Q: What surface does the binder cover on this target, a PadR family transcriptional regulator from Bacteroidota?

The target sequence is MNIENTQRQMRKGVLEYCILSIIRRNDEAYPGDIIDEMKGAGLQLFEGTLYPLLNRLKNGGFLSYRWVESTSGPPRKYFRLTEKGEQFYVLLESTWNELVSGVEVLTAER

The starting minibinder, our first template, is EEKIKKALLLLAGQFEDEEFKEYAEEPIENGDIEKAIEILIKFFKKQGGEEYKEDYETFLKDEIKDLIERL

The two are predicted to dock like this:
């Protein structure tokens, strides 16, 4: 059994919630900012995982983006939550709170 | 095609990972578009695993299209 794969699977369920939270909290976010915030929180997120996830969220109608020109490099996509994305975020927050409560019951008592 | 090559170069440049940029730039500059796409998908799989396979392909199609439309 590959422990790194198991660890990745455990984190997978919360990635969308974390990504949406960062974007919502900042009004809009560029992928580099999301990666920096995730790293600072101890939740390593690679560009090769983040970019496809952002695209899936956009195709689902939860995110929109705008191109921002850069004088020092290629243009950047800045993502923000749509109205559907805000509603989805509220549901994810509720689900996360229920999960945390349940996990605490099961793991905190030894 | 020349627009596809330019789009791939812009796509590769969006990433901050210097190792990723070096991985992708050579096949793109050599005009081997099929090879470049193959390398990009392998790199995504290395970082995110096999379970996101369809997301990698969809992202590449969508992003290349978006970048070509800007050109």
């Amino acid at each position: 059994m590959n422990i790194e794969n198991t660890q990745r699977q455990m984190r997978k369920g919360v990635l969308e919630y974390c990504i949406l939270s960062i974007i919502r909290r900042n009004d809009e976010a560029y992928p580099g900012d999301i990666i920096d915030e995730m790293k600072g929180a101890g939740l390593q997120l690679f560009e090769g995982t983040l970019y496809p996830l952002l695209n899936r969220l956009k195709n689902g109608g939860f995110l929109s983006y705008r191109w921002v020109e850069s004088t020092s490099g290629p243009p950047r996509k800045y993502f923000r939550l749509t109205e559907k994305g805000e509603q989805f975020y509220v549901l994810l927050e509720s689900t996360w709170n229920e999960l945390v409560s349940g996990v605490e019951v099961l793991t905190a008592e030894r | 095609e020349e627009k596809i090559k330019k789009a791939l170069l812009l796509l590769a440049g969006q990433f901050e990972d210097e190792e990723f940029k070096e991985y992708a730039e050579e096949p793109i500059e050599n005009g081997d578009i099929e090879k470049a796409i193959e390398i990009l998908i392998k790199f995504f799989k290395k970082q995110g695993g096999e379970e996101y396979k369809e997301d990698y392909e969809t992202f590449l199609k969508d992003e290349i299209k978006d970048l070509i439309e800007r050109l």

A: It covers a mostly helical face and the neighboring strands and loops. The binder's third and fourth helices lie across the target's stretch from Phe46 to Asn59, and the fourth continues toward Trp67 and Lys77. A binder loop, from Phe15 to Asp17, meets the target's Glu47. All structures and outcomes here are computed, and no experiment supports these judgments of interface quality.

Q: How does the mutant Asp17Tyr+Phe59Ser fare?

A: It is predicted to be very harmful, with no reliable placement on the target. In the template, the binder's Asp17 hydrogen-bonds through its backbone to target Glu47, while Phe59 rests against target Tyr51, Pro52 and Asn55. Serine probably leaves that patch uncovered, though either swap could be responsible.

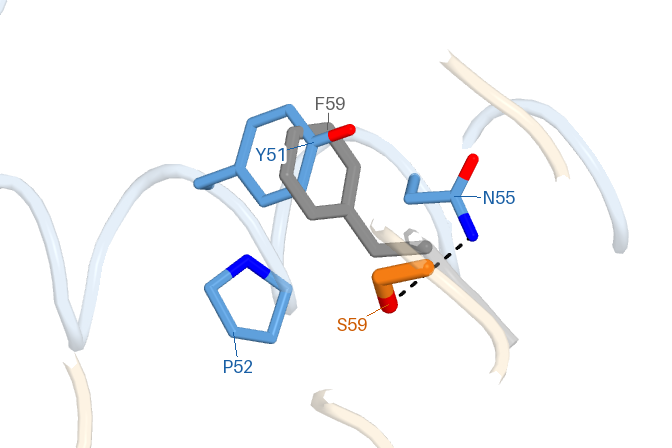
Phe59Ser beside target Tyr51, Pro52 and Asn55, with the old side chain gray, the new one orange and target residues blue. Each close-up shows one of several predicted models, with close polar atoms joined by dashes; the discussion ignores those that don't recur across predictions.

Q: What about Glu16Phe+Glu63Trp?

A: This pair is predicted to be harmless, with no real gain. Binder position 16 loses its backbone hydrogen bond to target Glu47. Trp63 gives up a salt bridge to target Lys77 but lies against that lysine and Tyr51, so new packing may offset lost polar contacts.

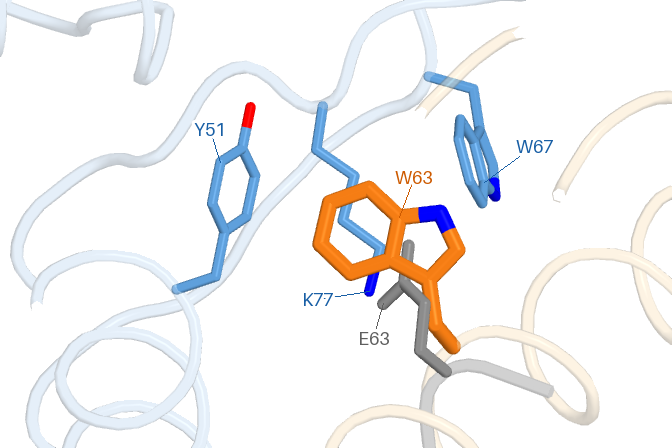
Glu63Trp with target Tyr51, Trp67 and Lys77.

Q: And Glu16Lys+Gly48Leu?

A: The prediction is that it is harmful. Lys16 keeps the backbone bond and adds a salt bridge to target Asp36. Leu48 presses on target Gly48, Thr49 and Pro52, where the binder's glycine made little contact. However, binder Gln47 loses its hydrogen bond to target Gly48, and binder Tyr56 leaves Pro52. Leucine may be crowding its neighbors, but the swaps cannot be judged separately.

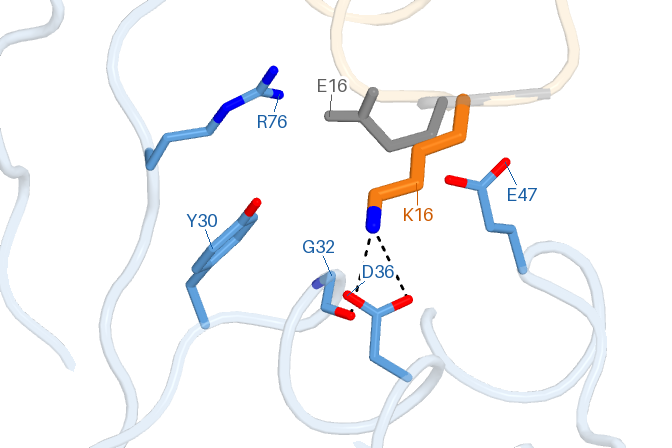
Glu16Lys with target Tyr30, Gly32, Asp36, Glu47 and Arg76.

Q: What does Asp62Asn do?

A: It is predicted to be harmful, and the binder's position becomes uncertain. Asp62, on the fourth helix, hydrogen-bonds to target Asn55 and Asn59. Asparagine has a similar shape but removes the charge and replaces an acceptor oxygen with a donor group, which may suit those partners poorly.

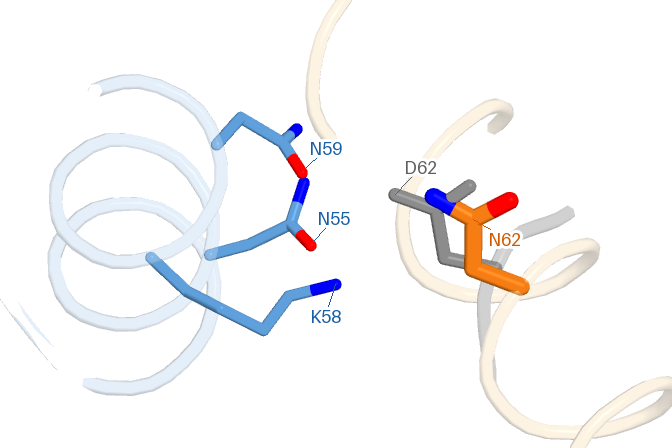
Asp62Asn with target Asn55, Lys58 and Asn59.

Q: How about Glu51Leu+Glu63Pro?

A: Together they are predicted to be severely harmful, leaving no trustworthy model of the complex. The binder's Glu51 had a salt bridge to target Arg8 and a hydrogen bond to Gln9, neither possible for leucine. Pro63 cannot pair with target Lys77 either. Since the Trp63 mutant tolerated losing that bridge, proline disrupting the fourth helix is a likelier problem there.

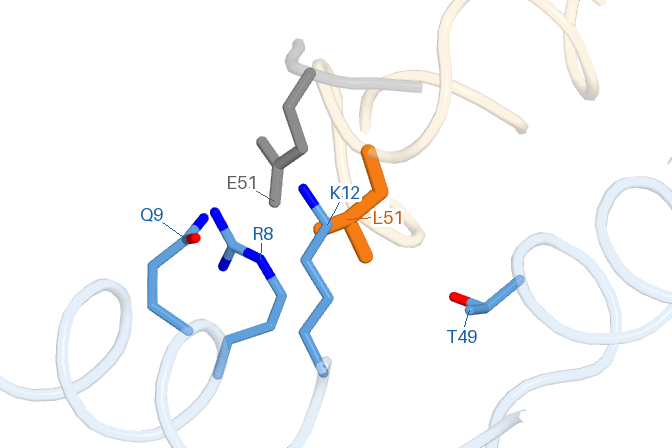
Glu51Leu, laid onto the template's pose, with target Arg8, Gln9, Lys12 and Thr49.

Q: What happens with Leu67Ala?

A: That swap is predicted to be harmful. The binder's Leu67 leans on target Trp67, and alanine makes no lasting contact. Binder Leu10 now reaches the tryptophan, but apparently does not make up for the missing hydrophobic bulk.

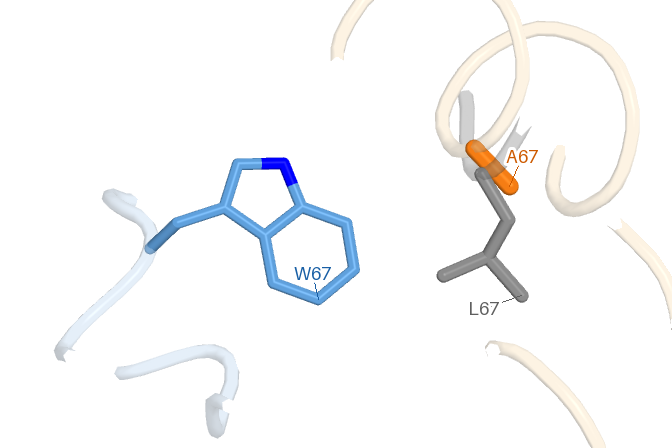
Leu67Ala beside target Trp67.

Q: And Phe44Arg+Gly48Phe?

A: This mutant is predicted to be strongly harmful, and no dependable binding arrangement emerges. Both positions are on the binder's third helix, where Phe44 covers target Gly48 and the glycine only grazes Arg8 and Thr49. A charge at one spot and a large ring at the other could each spoil a close fit.

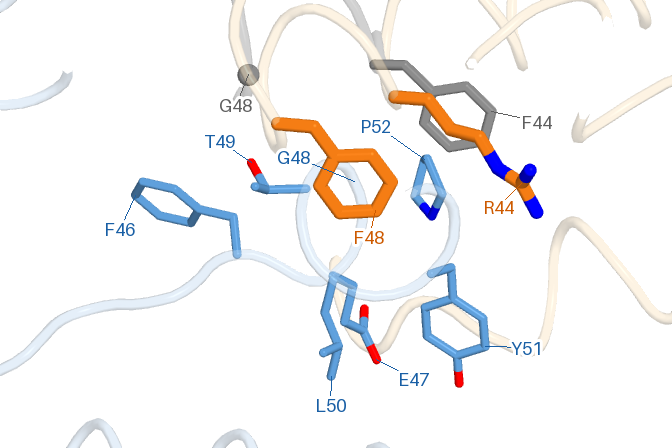
Gly48Phe and Phe44Arg, laid onto the template's pose, with target Phe46 through Pro52.

Q: What comes of Phe15Tyr?

A: The added hydroxyl is predicted to be harmful. Either ring in this binder loop sits against target Glu47 and Tyr51, so the contacts do not explain the difference.

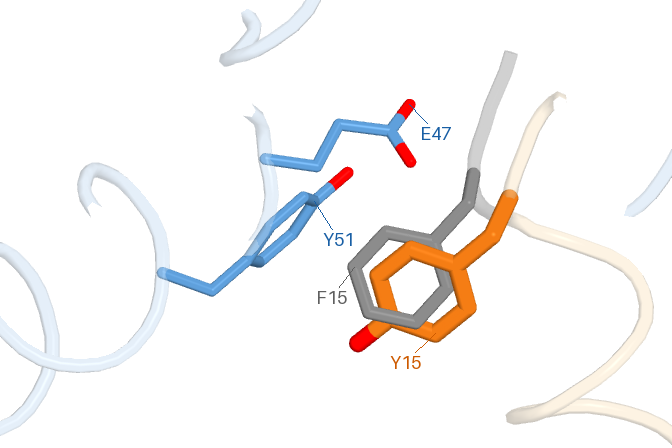
Phe15Tyr with target Glu47 and Tyr51.

Q: What about Phe44Ser?

A: It is predicted to be harmful, and the binder cannot be placed with confidence. Target Gly48 has no side chain, so a broad ring like the binder's Phe44 can lie close to its backbone. Serine is probably too small and polar to do that job.

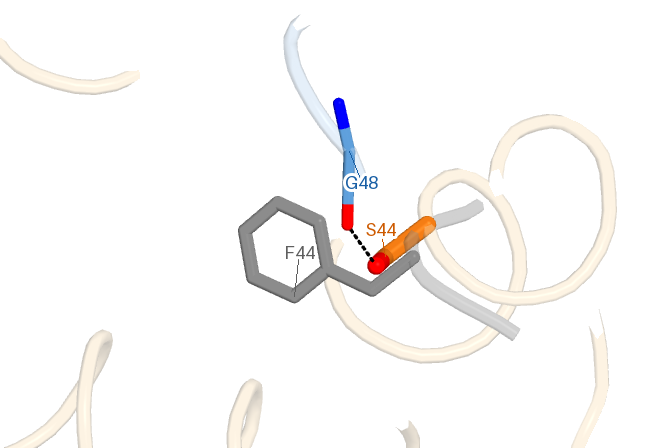
Phe44Ser beside target Gly48.

Q: How does Asp17Asn+Asp55Trp compare?

A: The combination is predicted to be harmful. Binder Asn17 only brushes target Glu47, losing the backbone hydrogen bond. Trp55 touches target Leu53 and Arg56 but forfeits aspartate's salt bridge to that arginine. Either polar loss might outweigh the added packing.

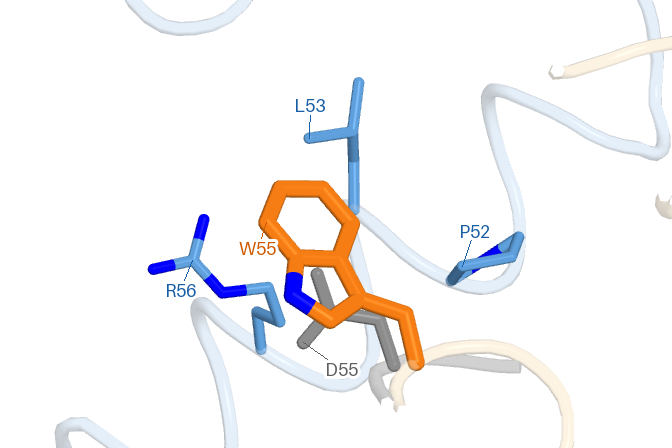
Asp55Trp with target Pro52, Leu53 and Arg56.

Q: And Thr58Ser?

A: This one is predicted to be harmless, leaving things about level. Both side chains on the binder's fourth helix just skim target Asn55 and Asn59, so threonine's methyl group seems to contribute little.

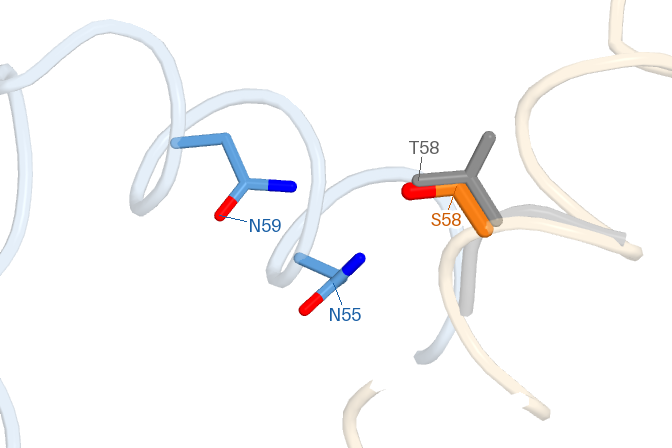
Thr58Ser with target Asn55 and Asn59.

Q: What does Gln47Ser do?

A: Shortening this side chain is predicted to be harmful. The binder's Gln47 nestles against target Phe46 and Gly48, hydrogen-bonds to the Gly48 backbone, and has a backbone bond to Thr49. Serine hardly reaches any of them, suggesting that glutamine's length matters as well as its polarity.

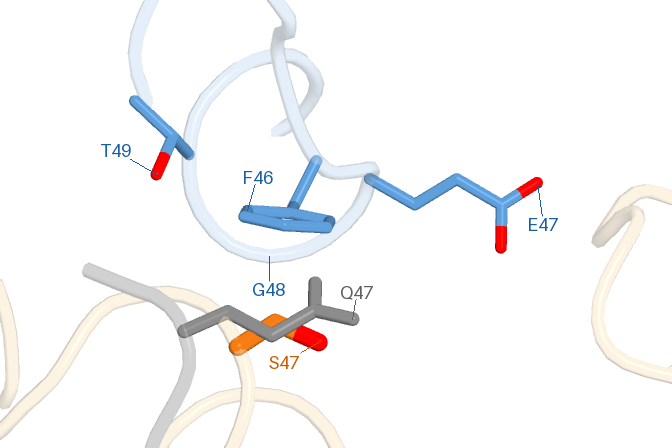
Gln47Ser with target Phe46, Glu47, Gly48 and Thr49.

Q: How about Arg70Lys?

A: It is predicted to be neutral, and the template stays. Like arginine, the binder's lysine lies along target Trp67 and Pro75 and forms a salt bridge with Glu69. A long chain with a positive tip appears sufficient.

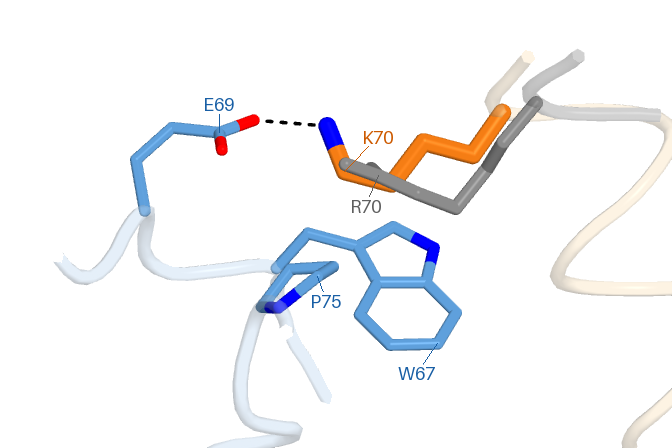
Arg70Lys with target Trp67, Glu69 and Pro75.

Q: What about Phe44Tyr?

A: Tyrosine here is predicted to be harmful. It still covers target Gly48, but binder Glu16 loses its backbone bond to target Glu47. Taken with serine and arginine, this suggests that the position prefers a wholly nonpolar ring.

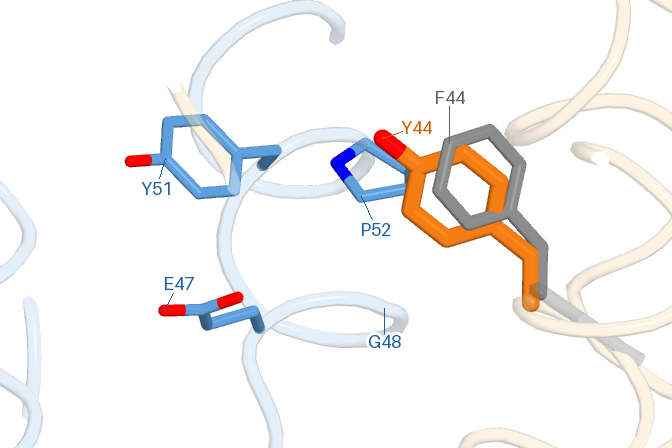
Phe44Tyr with target Glu47, Gly48, Tyr51 and Pro52.

Q: And Glu16Arg?

A: It is predicted to be helpful, and this mutant becomes the template. The binder's Arg16 keeps the backbone bond to target Glu47, adds a salt bridge to Asp36 and reaches Gly32, although binder Gln14 slips off target Pro74. A positive charge plausibly suits this acidic patch. Lysine formed the same bridge, so its mutant may have suffered from the accompanying Leu48.

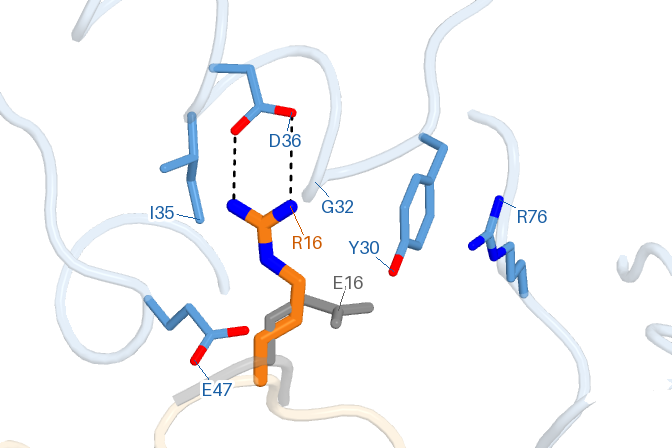
Glu16Arg with target Tyr30, Gly32, Ile35, Asp36, Glu47 and Arg76.

Q: What does Leu10Glu do on that template?

A: The swap is predicted to be harmless but no improvement, so it is not kept. Leucine, on the binder's first helix, scarcely met target Pro74, whereas glutamate touches Pro75. Binder Gln14 and Arg16 gain hydrogen bonds to the target's backbone, while Gln47 loses one, perhaps an even trade.

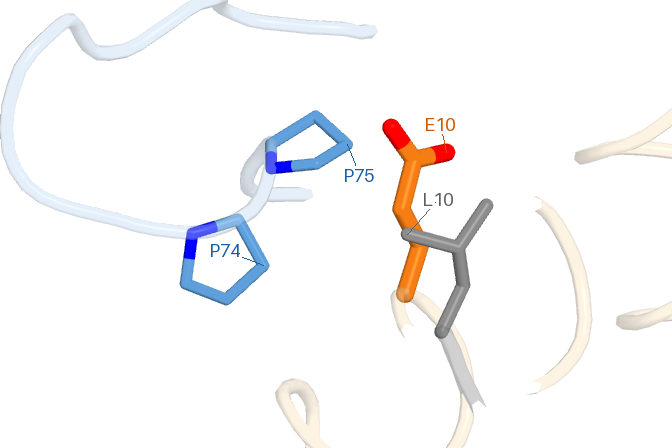
Leu10Glu with target Pro74 and Pro75.

Q: How does Gly48Ala+Tyr56Ile fare?

A: This pair is predicted to be helpful, and both swaps join Arg16 in the template. The binder's Ala48 now rests on target Thr49, Ile56 keeps tyrosine's contact with target Pro52, and binder Phe44 also reaches that proline. Alanine favors helices and may fill a gap too small for leucine or phenylalanine, but neither swap can claim the gain alone.

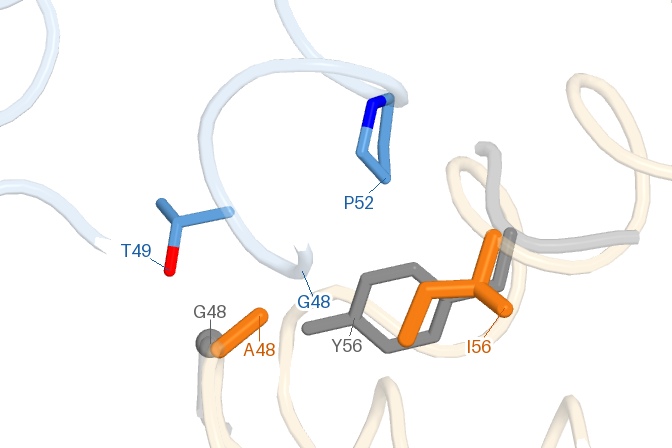
Gly48Ala and Tyr56Ile with target Gly48, Thr49 and Pro52.

Q: And Phe59Tyr?

A: It is predicted to be helpful and is carried forward. The binder's tyrosine meets the same target residues as phenylalanine: Tyr51, Pro52 and Asn55. Unlike serine, it preserves the ring, but the contacts do not reveal why the hydroxyl helps.

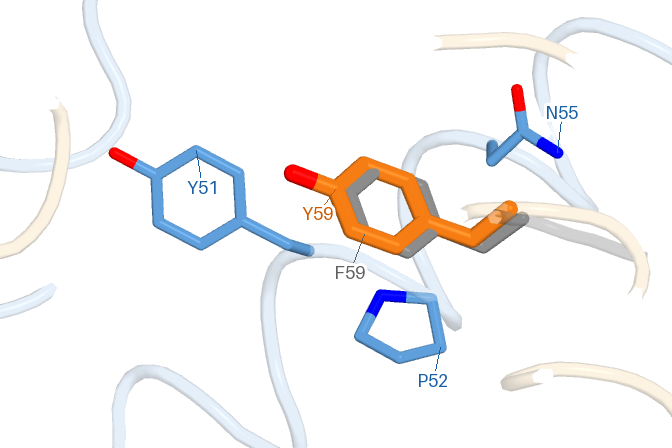
Phe59Tyr with target Tyr51, Pro52 and Asn55.

Q: Which design is best overall?

A: The one carrying Glu16Arg+Gly48Ala+Tyr56Ile+Phe59Tyr. Its interface is confidently modelled and predicted to be far better than the starting one.

Its sequence is EEKIKKALLLLAGQFRDEEFKEYAEEPIENGDIEKAIEILIKFFKKQAGEEYKEDIETYLKDEIKDLIERL

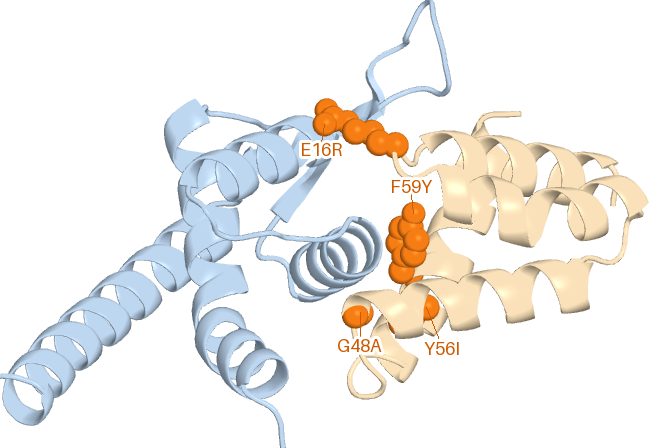
The whole final complex, with the target pale blue, the binder pale orange and the side chains that differ from the start as orange spheres.

Q: What does this target want from a binder?

A: The predictions favor close packing over the target's stretch from Glu47 to Asn55. On the binder, that means phenylalanine at 15 and 44, tyrosine at 59, and alanine at 48 paired with isoleucine at 56. Gln47 supplies a long polar reach to the target's backbone, and Leu67 covers target Trp67.

Around that center, they favor arginine at binder position 16 facing target Asp36, aspartate at 62 facing Asn55 and Asn59, and arginine or lysine at 70 facing Glu69. Binder Asp17 and Asp55 seem worth keeping, though they were changed only in pairs. Positions 10 and 58 show some tolerance.

They argue against shrinking binder residues 44, 47 or 67, adding a hydroxyl to the ring at 15 or 44, and replacing the acid at 62 with an amide. With less certainty, because the evidence comes from paired swaps, they also disfavor bulk at 48, serine at 59, leucine at 51 and proline within the fourth helix.